Designing a minibinder for PaREP6, step by step

A proline, with its rigid nonpolar ring, stands out in the mostly helical binding site on PaREP6, a protein from Thermoproteota. The target shown may be one domain of that protein, and the binder has 73 residues. All structures and outcomes here are computed predictions, unconfirmed by experiment.

Target: MRGVELGGKWARFKEETRELRRRLADWEFIRSQPPRIRAALELYVETGDVRLACRISGLKLEAFVRLSKKAGIPTGL

Starting binder: MSPEELRRLAEVVERFIPQFKRAFPEEGTDLSTPKGRLAAMILFKVYLEEQGYPPEVKEEGLRMLEEELRARA

The predicted pose of the binder on its target:
Amino acid sequence: MRGVELGGKWARFKEETRELRRRLADWEFIRSQPPRIRAALELYVETGDVRLACRISGLKLEAFVRLSKKAGIPTGL
Amino acid sequence: MSPEELRRLAEVVERFIPQFKRAFPEEGTDLSTPKGRLAAMILFKVYLEEQGYPPEVKEEGLRMLEEELRARA
Repeated sequence: MRGVELGGKWARFKEETRELRRRLADWEFIRSQPPRIRAALELYVETGDVRLACRISGLKLEAFVRLSKKAGIPTGL
Repeated sequence: MSPEELRRLAEVVERFIPQFKRAFPEEGTDLSTPKGRLAAMILFKVYLEEQGYPPEVKEEGLRMLEEELRARA
């Protein structure tokens, strides 16, 4: 019972944080970025996976994190 | 879309897959995984937008890619 309840809360938490990233993201800024960077930021919004998105971007992690903050994407969600 | 346009779009889709694999060979971007497939779909969407394809062609190209990735999963 508790495992099922925790699993459901985990899934709901992940969906809520994805929705939050989608709502807070500055889509005008994201669309203005070079194609590779735009795809990476969109991937970050959808997955919350900074390492994966950073890899797609081709940027160093520090640079990608700074860019994602400029894009309004909450860190750590 | 004409039959010729559909054939050309299918060729773009088929060429994209090995290009993605060459660009992103790491395990985290592997097309056998949901995250790897999502990354490929988003990159292809952006590519089609940059090429200036109309929305209906973009939607068809994404459908073709999704179908091809599912068939390979």

Every substitution is in the binder. Each step is compared with the reference, the best design so far.

Step 1. Loop residue E26 lies against target R55. What does E26Q do?

Result: The modelled interaction gets stronger, and this becomes the reference. Q26 still lies against R55, suggesting that a neutral amide serves this contact well.

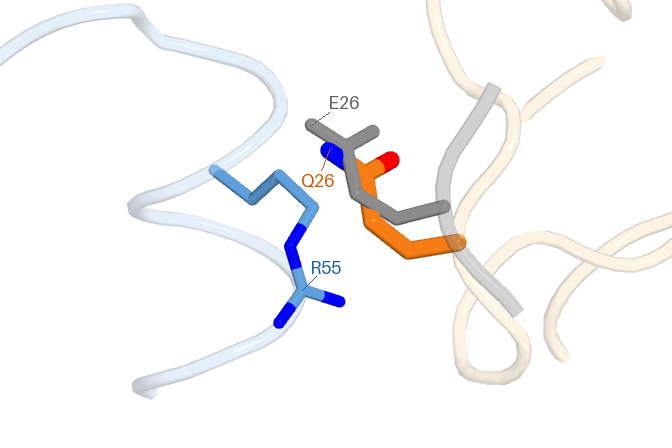
E26Q beside target R55, with the old side chain gray, the new one orange and the target blue. Throughout, dashed lines are the polar contacts of just the one model drawn; the description keeps to bonds found in a majority of the models.

Step 2. On helix 2, I42 touches target A39, E42 and L43. How does I42M fare?

Result: The modelled interaction weakens, so I42 stays. Methionine loses target A39, perhaps because its unbranched chain fills the space less snugly.

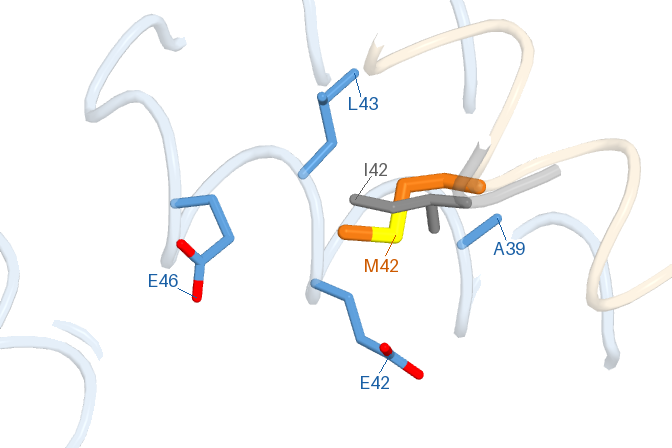
I42M with target A39, E42, L43 and E46.

Step 3. E50, on helix 2, rests on target P35. What happens with E50I?

Result: The modelled interaction is much weaker, and E50 stays. No reliable pose emerges. A branched, wholly nonpolar side chain may suit this spot poorly.

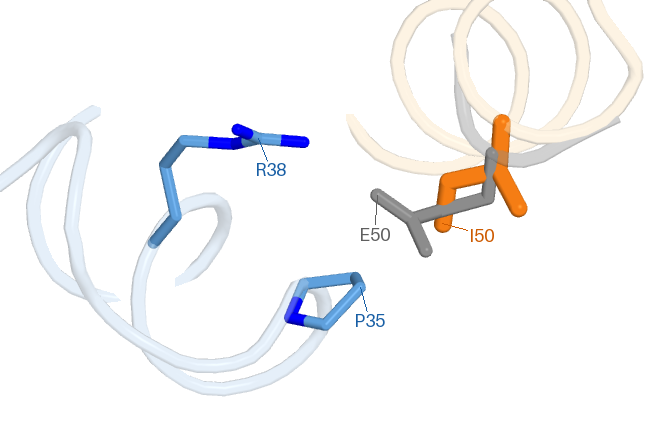
E50I with target P35 and R38.

Step 4. Loop residue F24 touches target I56, while L38 on helix 2 meets target L43 and E46. What follows from F24L with L38N?

Result: The pair greatly weakens the modelled interaction and is dropped. The binder's placement becomes uncertain, possibly through lost nonpolar packing at either position.

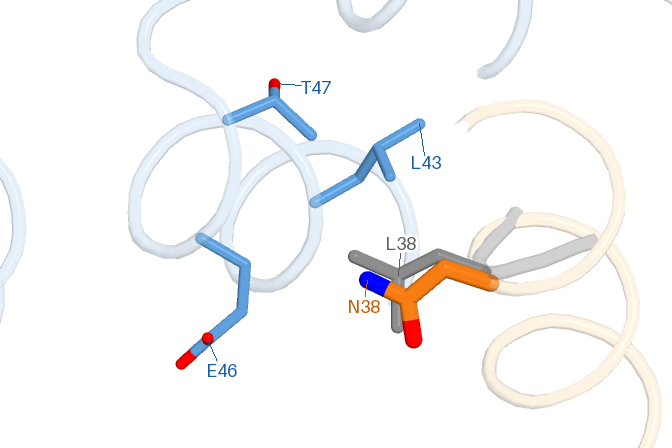
L38N laid onto the reference pose, with target L43, E46 and T47.

Step 5. F24 contacts target I56, loop residue G28 grazes target L52 and R55, and L43 on helix 2 meets target A39 and I56. What about F24Y, G28D and L43R together?

Result: The modelled interaction gets far weaker, and the reference stands. The binder sits differently, with all three new residues on target F13. R43 also touches target L20, pairs with target E16 and hydrogen-bonds to target T17. No single substitution can be blamed.

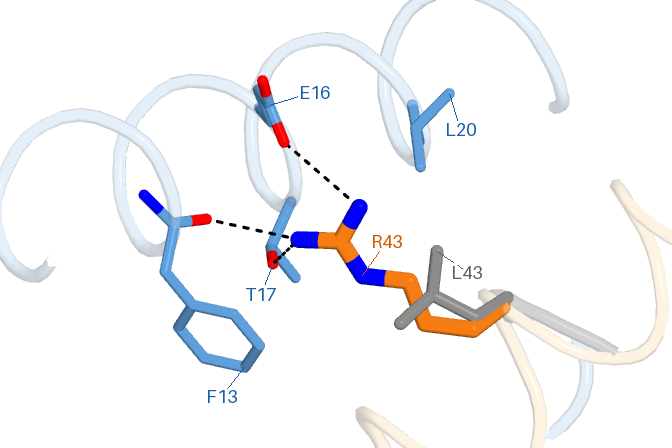
L43R with target F13, E16, T17 and L20, the old binder laid onto the new pose.

Step 6. The binder's A39, on helix 2, sits against target L43. How does A39V compare?

Result: Valine makes the modelled interaction much weaker, so alanine stays. There is no dependable pose, and the likely reason is too little room for a branched side chain.

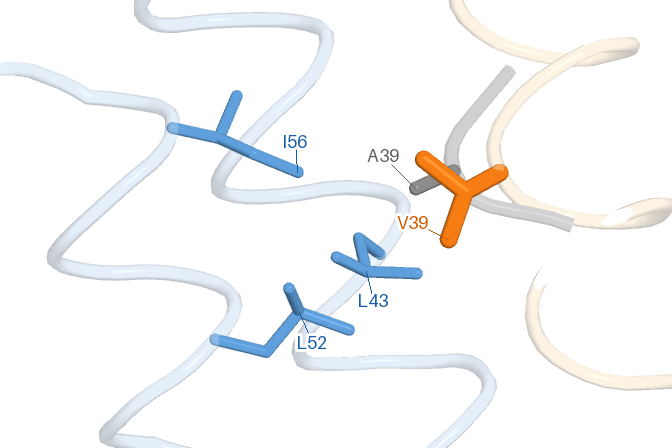
A39V with target L43, L52 and I56.

Step 7. V12 on helix 1 and Y47 on helix 2 have no consistent target contact, while E50 touches target P35. What do V12A, Y47H and E50H do?

Result: The modelled interaction strengthens, and all three carry forward. Of these, only H50 steadily touches the target, at P35. Its ring may fit well against proline, but the credit cannot be divided.

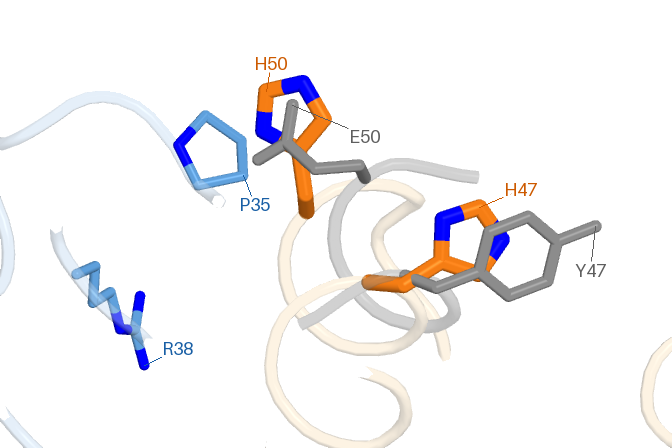
E50H and Y47H with target P35 and R38.

Step 8. Loop residue T29 brushes target L52, R55 and I56, and the binder's L43 touches target A39. What comes of T29Y with L43R?

Result: Neither is kept, as the modelled interaction is far weaker. The pose is unresolved. Bulk in the loop or charge on a nonpolar surface could be responsible.

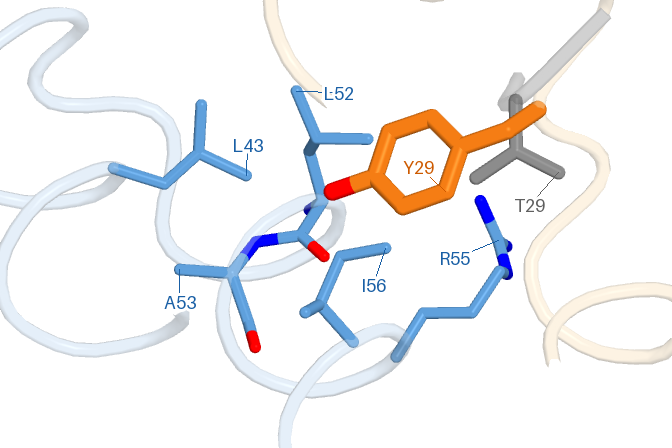
T29Y laid onto the reference pose, near target L52, R55 and I56.

Step 9. G28 makes only glancing contact with target L52 and R55. What does G28D do alone?

Result: The modelled interaction gets stronger, and D28 joins the reference. It forms salt bridges with target R51 and R55, which probably explain the gain. The loss in step 5 therefore likely involves the other substitutions.

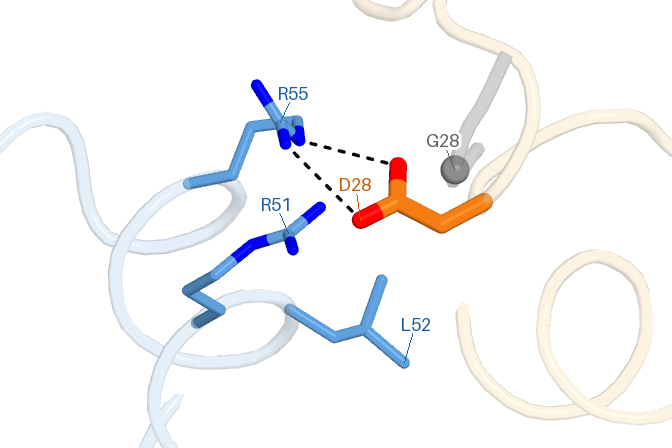
G28D with target R51, L52 and R55.

Step 10. K35, on helix 2, forms a salt bridge with target D49 and leans on target L52. How does K35R fare?

Result: The modelled interaction weakens sharply, so K35 stays. The binder shifts, and R35 touches target G72 instead. The charge is the same, but arginine's broad tip may not fit where lysine does.

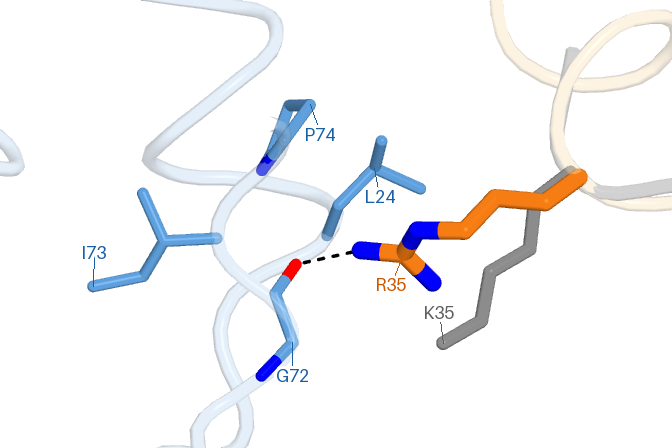
K35R with target L24, G72, I73 and P74, the old binder laid onto the new pose.

Step 11. Along helix 2, L38 touches target L43, I42 meets target A39, E42 and L43, and V46 covers target P35, R38 and A39. What happens with L38F, I42Y and V46I?

Result: A much weaker modelled interaction rules out the set. No trustworthy pose is found. Each side chain grows, so together they may overcrowd the interface.

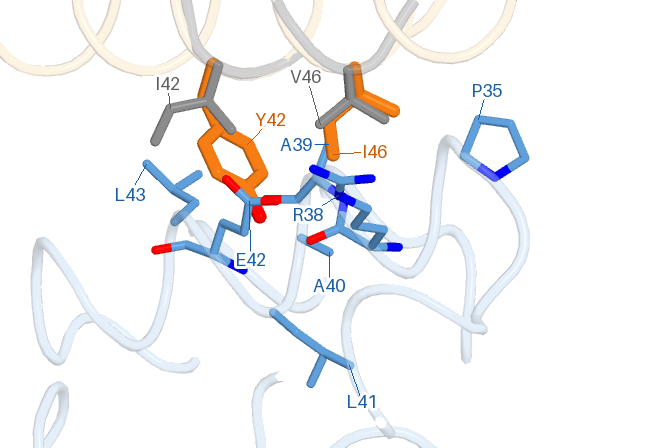
I42Y and V46I laid onto the reference pose, near target P35, A39, E42 and L43.

Step 12. The binder's A39 now touches target L43 and I56. What does A39S change?

Result: The modelled interaction gets weaker, and A39 remains. Serine keeps target L43 but loses I56, its hydroxyl probably ill suited to these nonpolar neighbors.

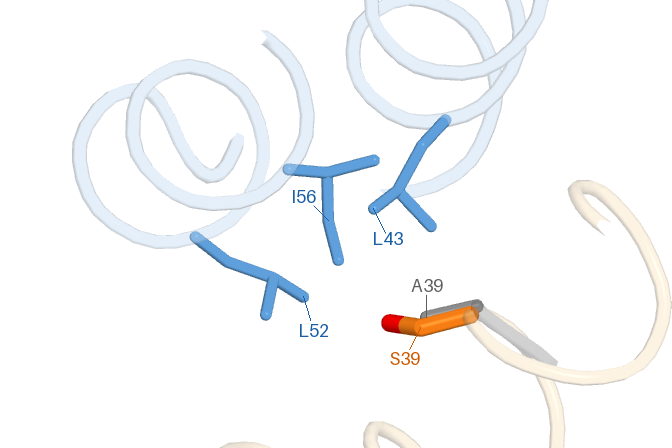
A39S with target L43, L52 and I56.

Step 13. T29 lightly touches target L52, R55 and I56. What about T29Y by itself?

Result: Tyrosine alone makes the modelled interaction far weaker and is discarded. The binder cannot be placed reliably, perhaps because the ring is too bulky. This could account for step 8, leaving the effect of L43R unknown.

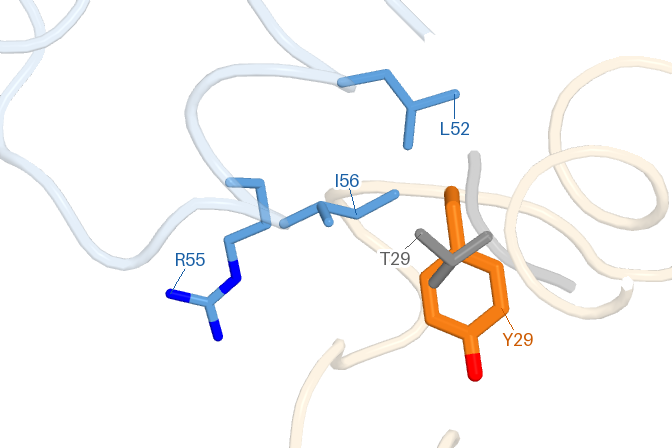
T29Y with target L52, R55 and I56.

Step 14. F24 now touches target R36, R55 and I56, K45 on helix 2 pairs with target E42, and V46 covers target P35, R38 and A39. How do F24D, K45N and V46E fare?

Result: The modelled interaction is much weaker, and the reference holds. No clear pose remains. Charging nonpolar positions and removing a salt bridge could each contribute.

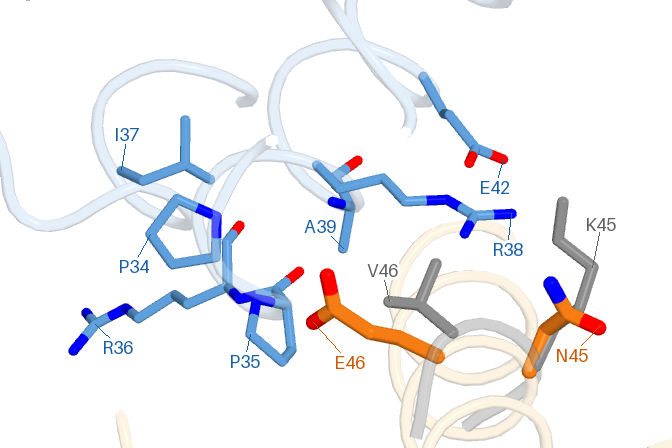
V46E and K45N laid onto the reference pose, near target P35, R38, A39 and E42.

Step 15. E49, on helix 2, forms a salt bridge with target R38 but lies near the like-charged target E42. What does E49A do?

Result: It greatly weakens the modelled interaction, so E49 stays. The pose becomes uncertain, suggesting that the salt bridge outweighs any repulsion.

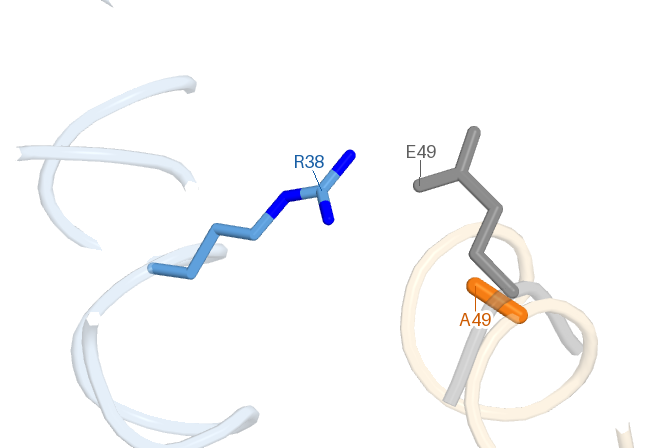
E49A laid onto the reference pose, with target R38.

Step 16. The binder's A39 rests against target L43 and I56. What follows from A39I?

Result: The modelled interaction gets far weaker, and alanine is retained. Isoleucine keeps both contacts and adds target L52, while binder E27 pairs with target R55 and binder Q26 leaves it. The added contacts do not explain the loss, though crowding would fit both this and A39V.

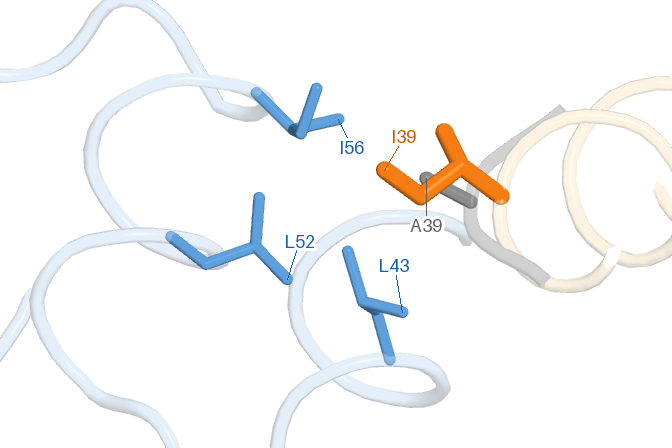
A39I with target L43, L52 and I56.

Step 17. V46 nestles against target P35, R38 and A39. How does V46M compare?

Result: V46 stays, because the modelled interaction is much weaker. Methionine loses target R38, binder A39 loses target I56, and binder D28 nears the like-charged target D49. The longer side chain may nudge the whole binder.

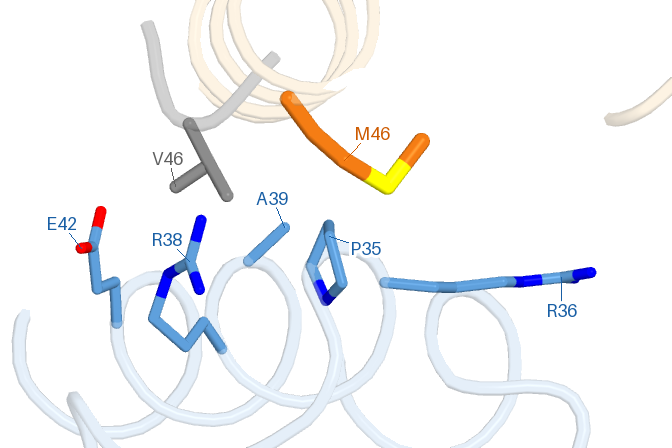
V46M with target P35, R36, R38, A39 and E42.

Step 18. The binder's L43 touches target A39, while K58 on helix 3 has no lasting target contact. What do L43W and K58V do?

Result: The modelled interaction gets stronger, and both enter the reference. W43 lies against target R36 and I56. Binder I42 gains target E46 and binder H47 gains target P35, though binder A39 loses I56. Since V58 makes no steady contact, tryptophan's broad ring is the likelier cause, but it is not tested alone.

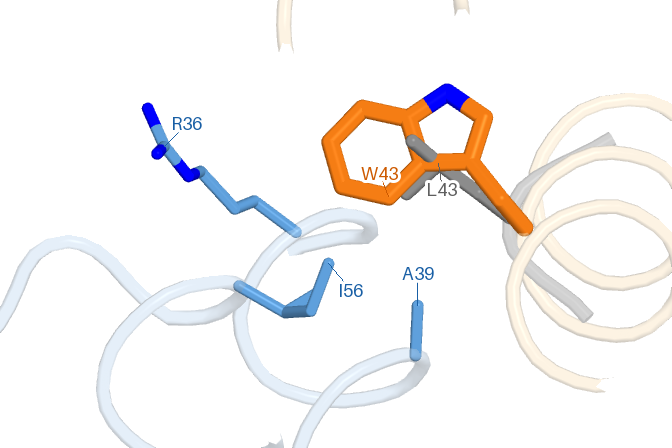
L43W with target R36, A39 and I56.

Step 19. Loop residue E27 has no regular contact with the target. What happens with E27P?

Result: The modelled interaction is essentially unchanged, and the reference keeps E27. Proline also stays clear of the target, which may explain the tolerance.

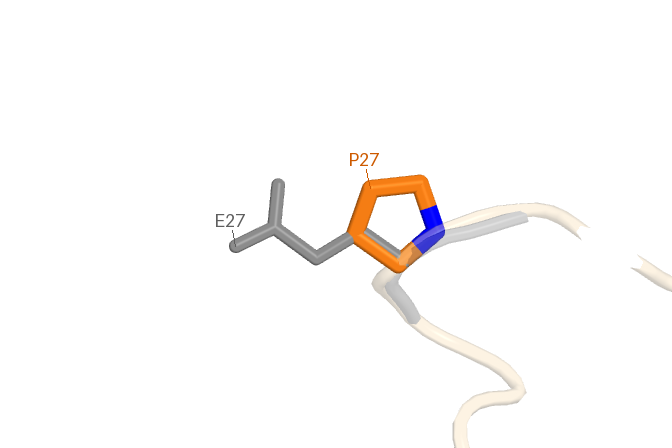
E27P, with no target residue close enough to draw.

The best design overall comes from step 18 and carries V12A, E26Q, G28D, L43W, Y47H, E50H and K58V. Its modelled interaction is far stronger than the starting binder's, and its interface is predicted with confidence.

Final binder: MSPEELRRLAEAVERFIPQFKRAFPQEDTDLSTPKGRLAAMIWFKVHLEHQGYPPEVVEEGLRMLEEELRARA

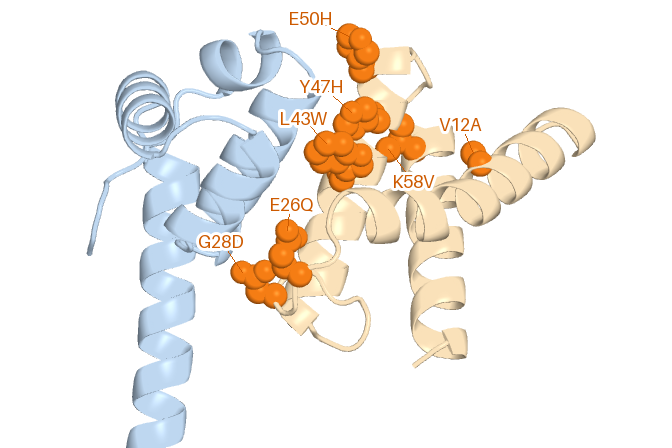
The final complex, with the target pale blue, the binder pale orange and side chains that differ from the start as orange spheres.

Against this target, the predictions favor a closely fitted nonpolar face on binder helix 2: a small alanine at 39 against target L43, isoleucine at 42 across target A39, E42, L43 and E46, and valine at 46 against target P35, R38 and A39. Tryptophan at 43, facing target R36 and I56, and histidines at 47 and 50, facing target P35, are favored as parts of combined substitutions. Binder F24 keeps a ring on target I56, although its role is never isolated.

Around that face, the predictions favor matched charges: binder K35 with target D49, binder E49 with target R38, and binder D28 with target R55, which also hydrogen-bonds to the binder's neutral Q26. Binder K45 pairs with target E42 but is never varied alone. They disfavor larger or polar side chains at 39, methionine at 42 or 46, tyrosine at 29, arginine at 35, isoleucine at 50 and loss of the acid at 49.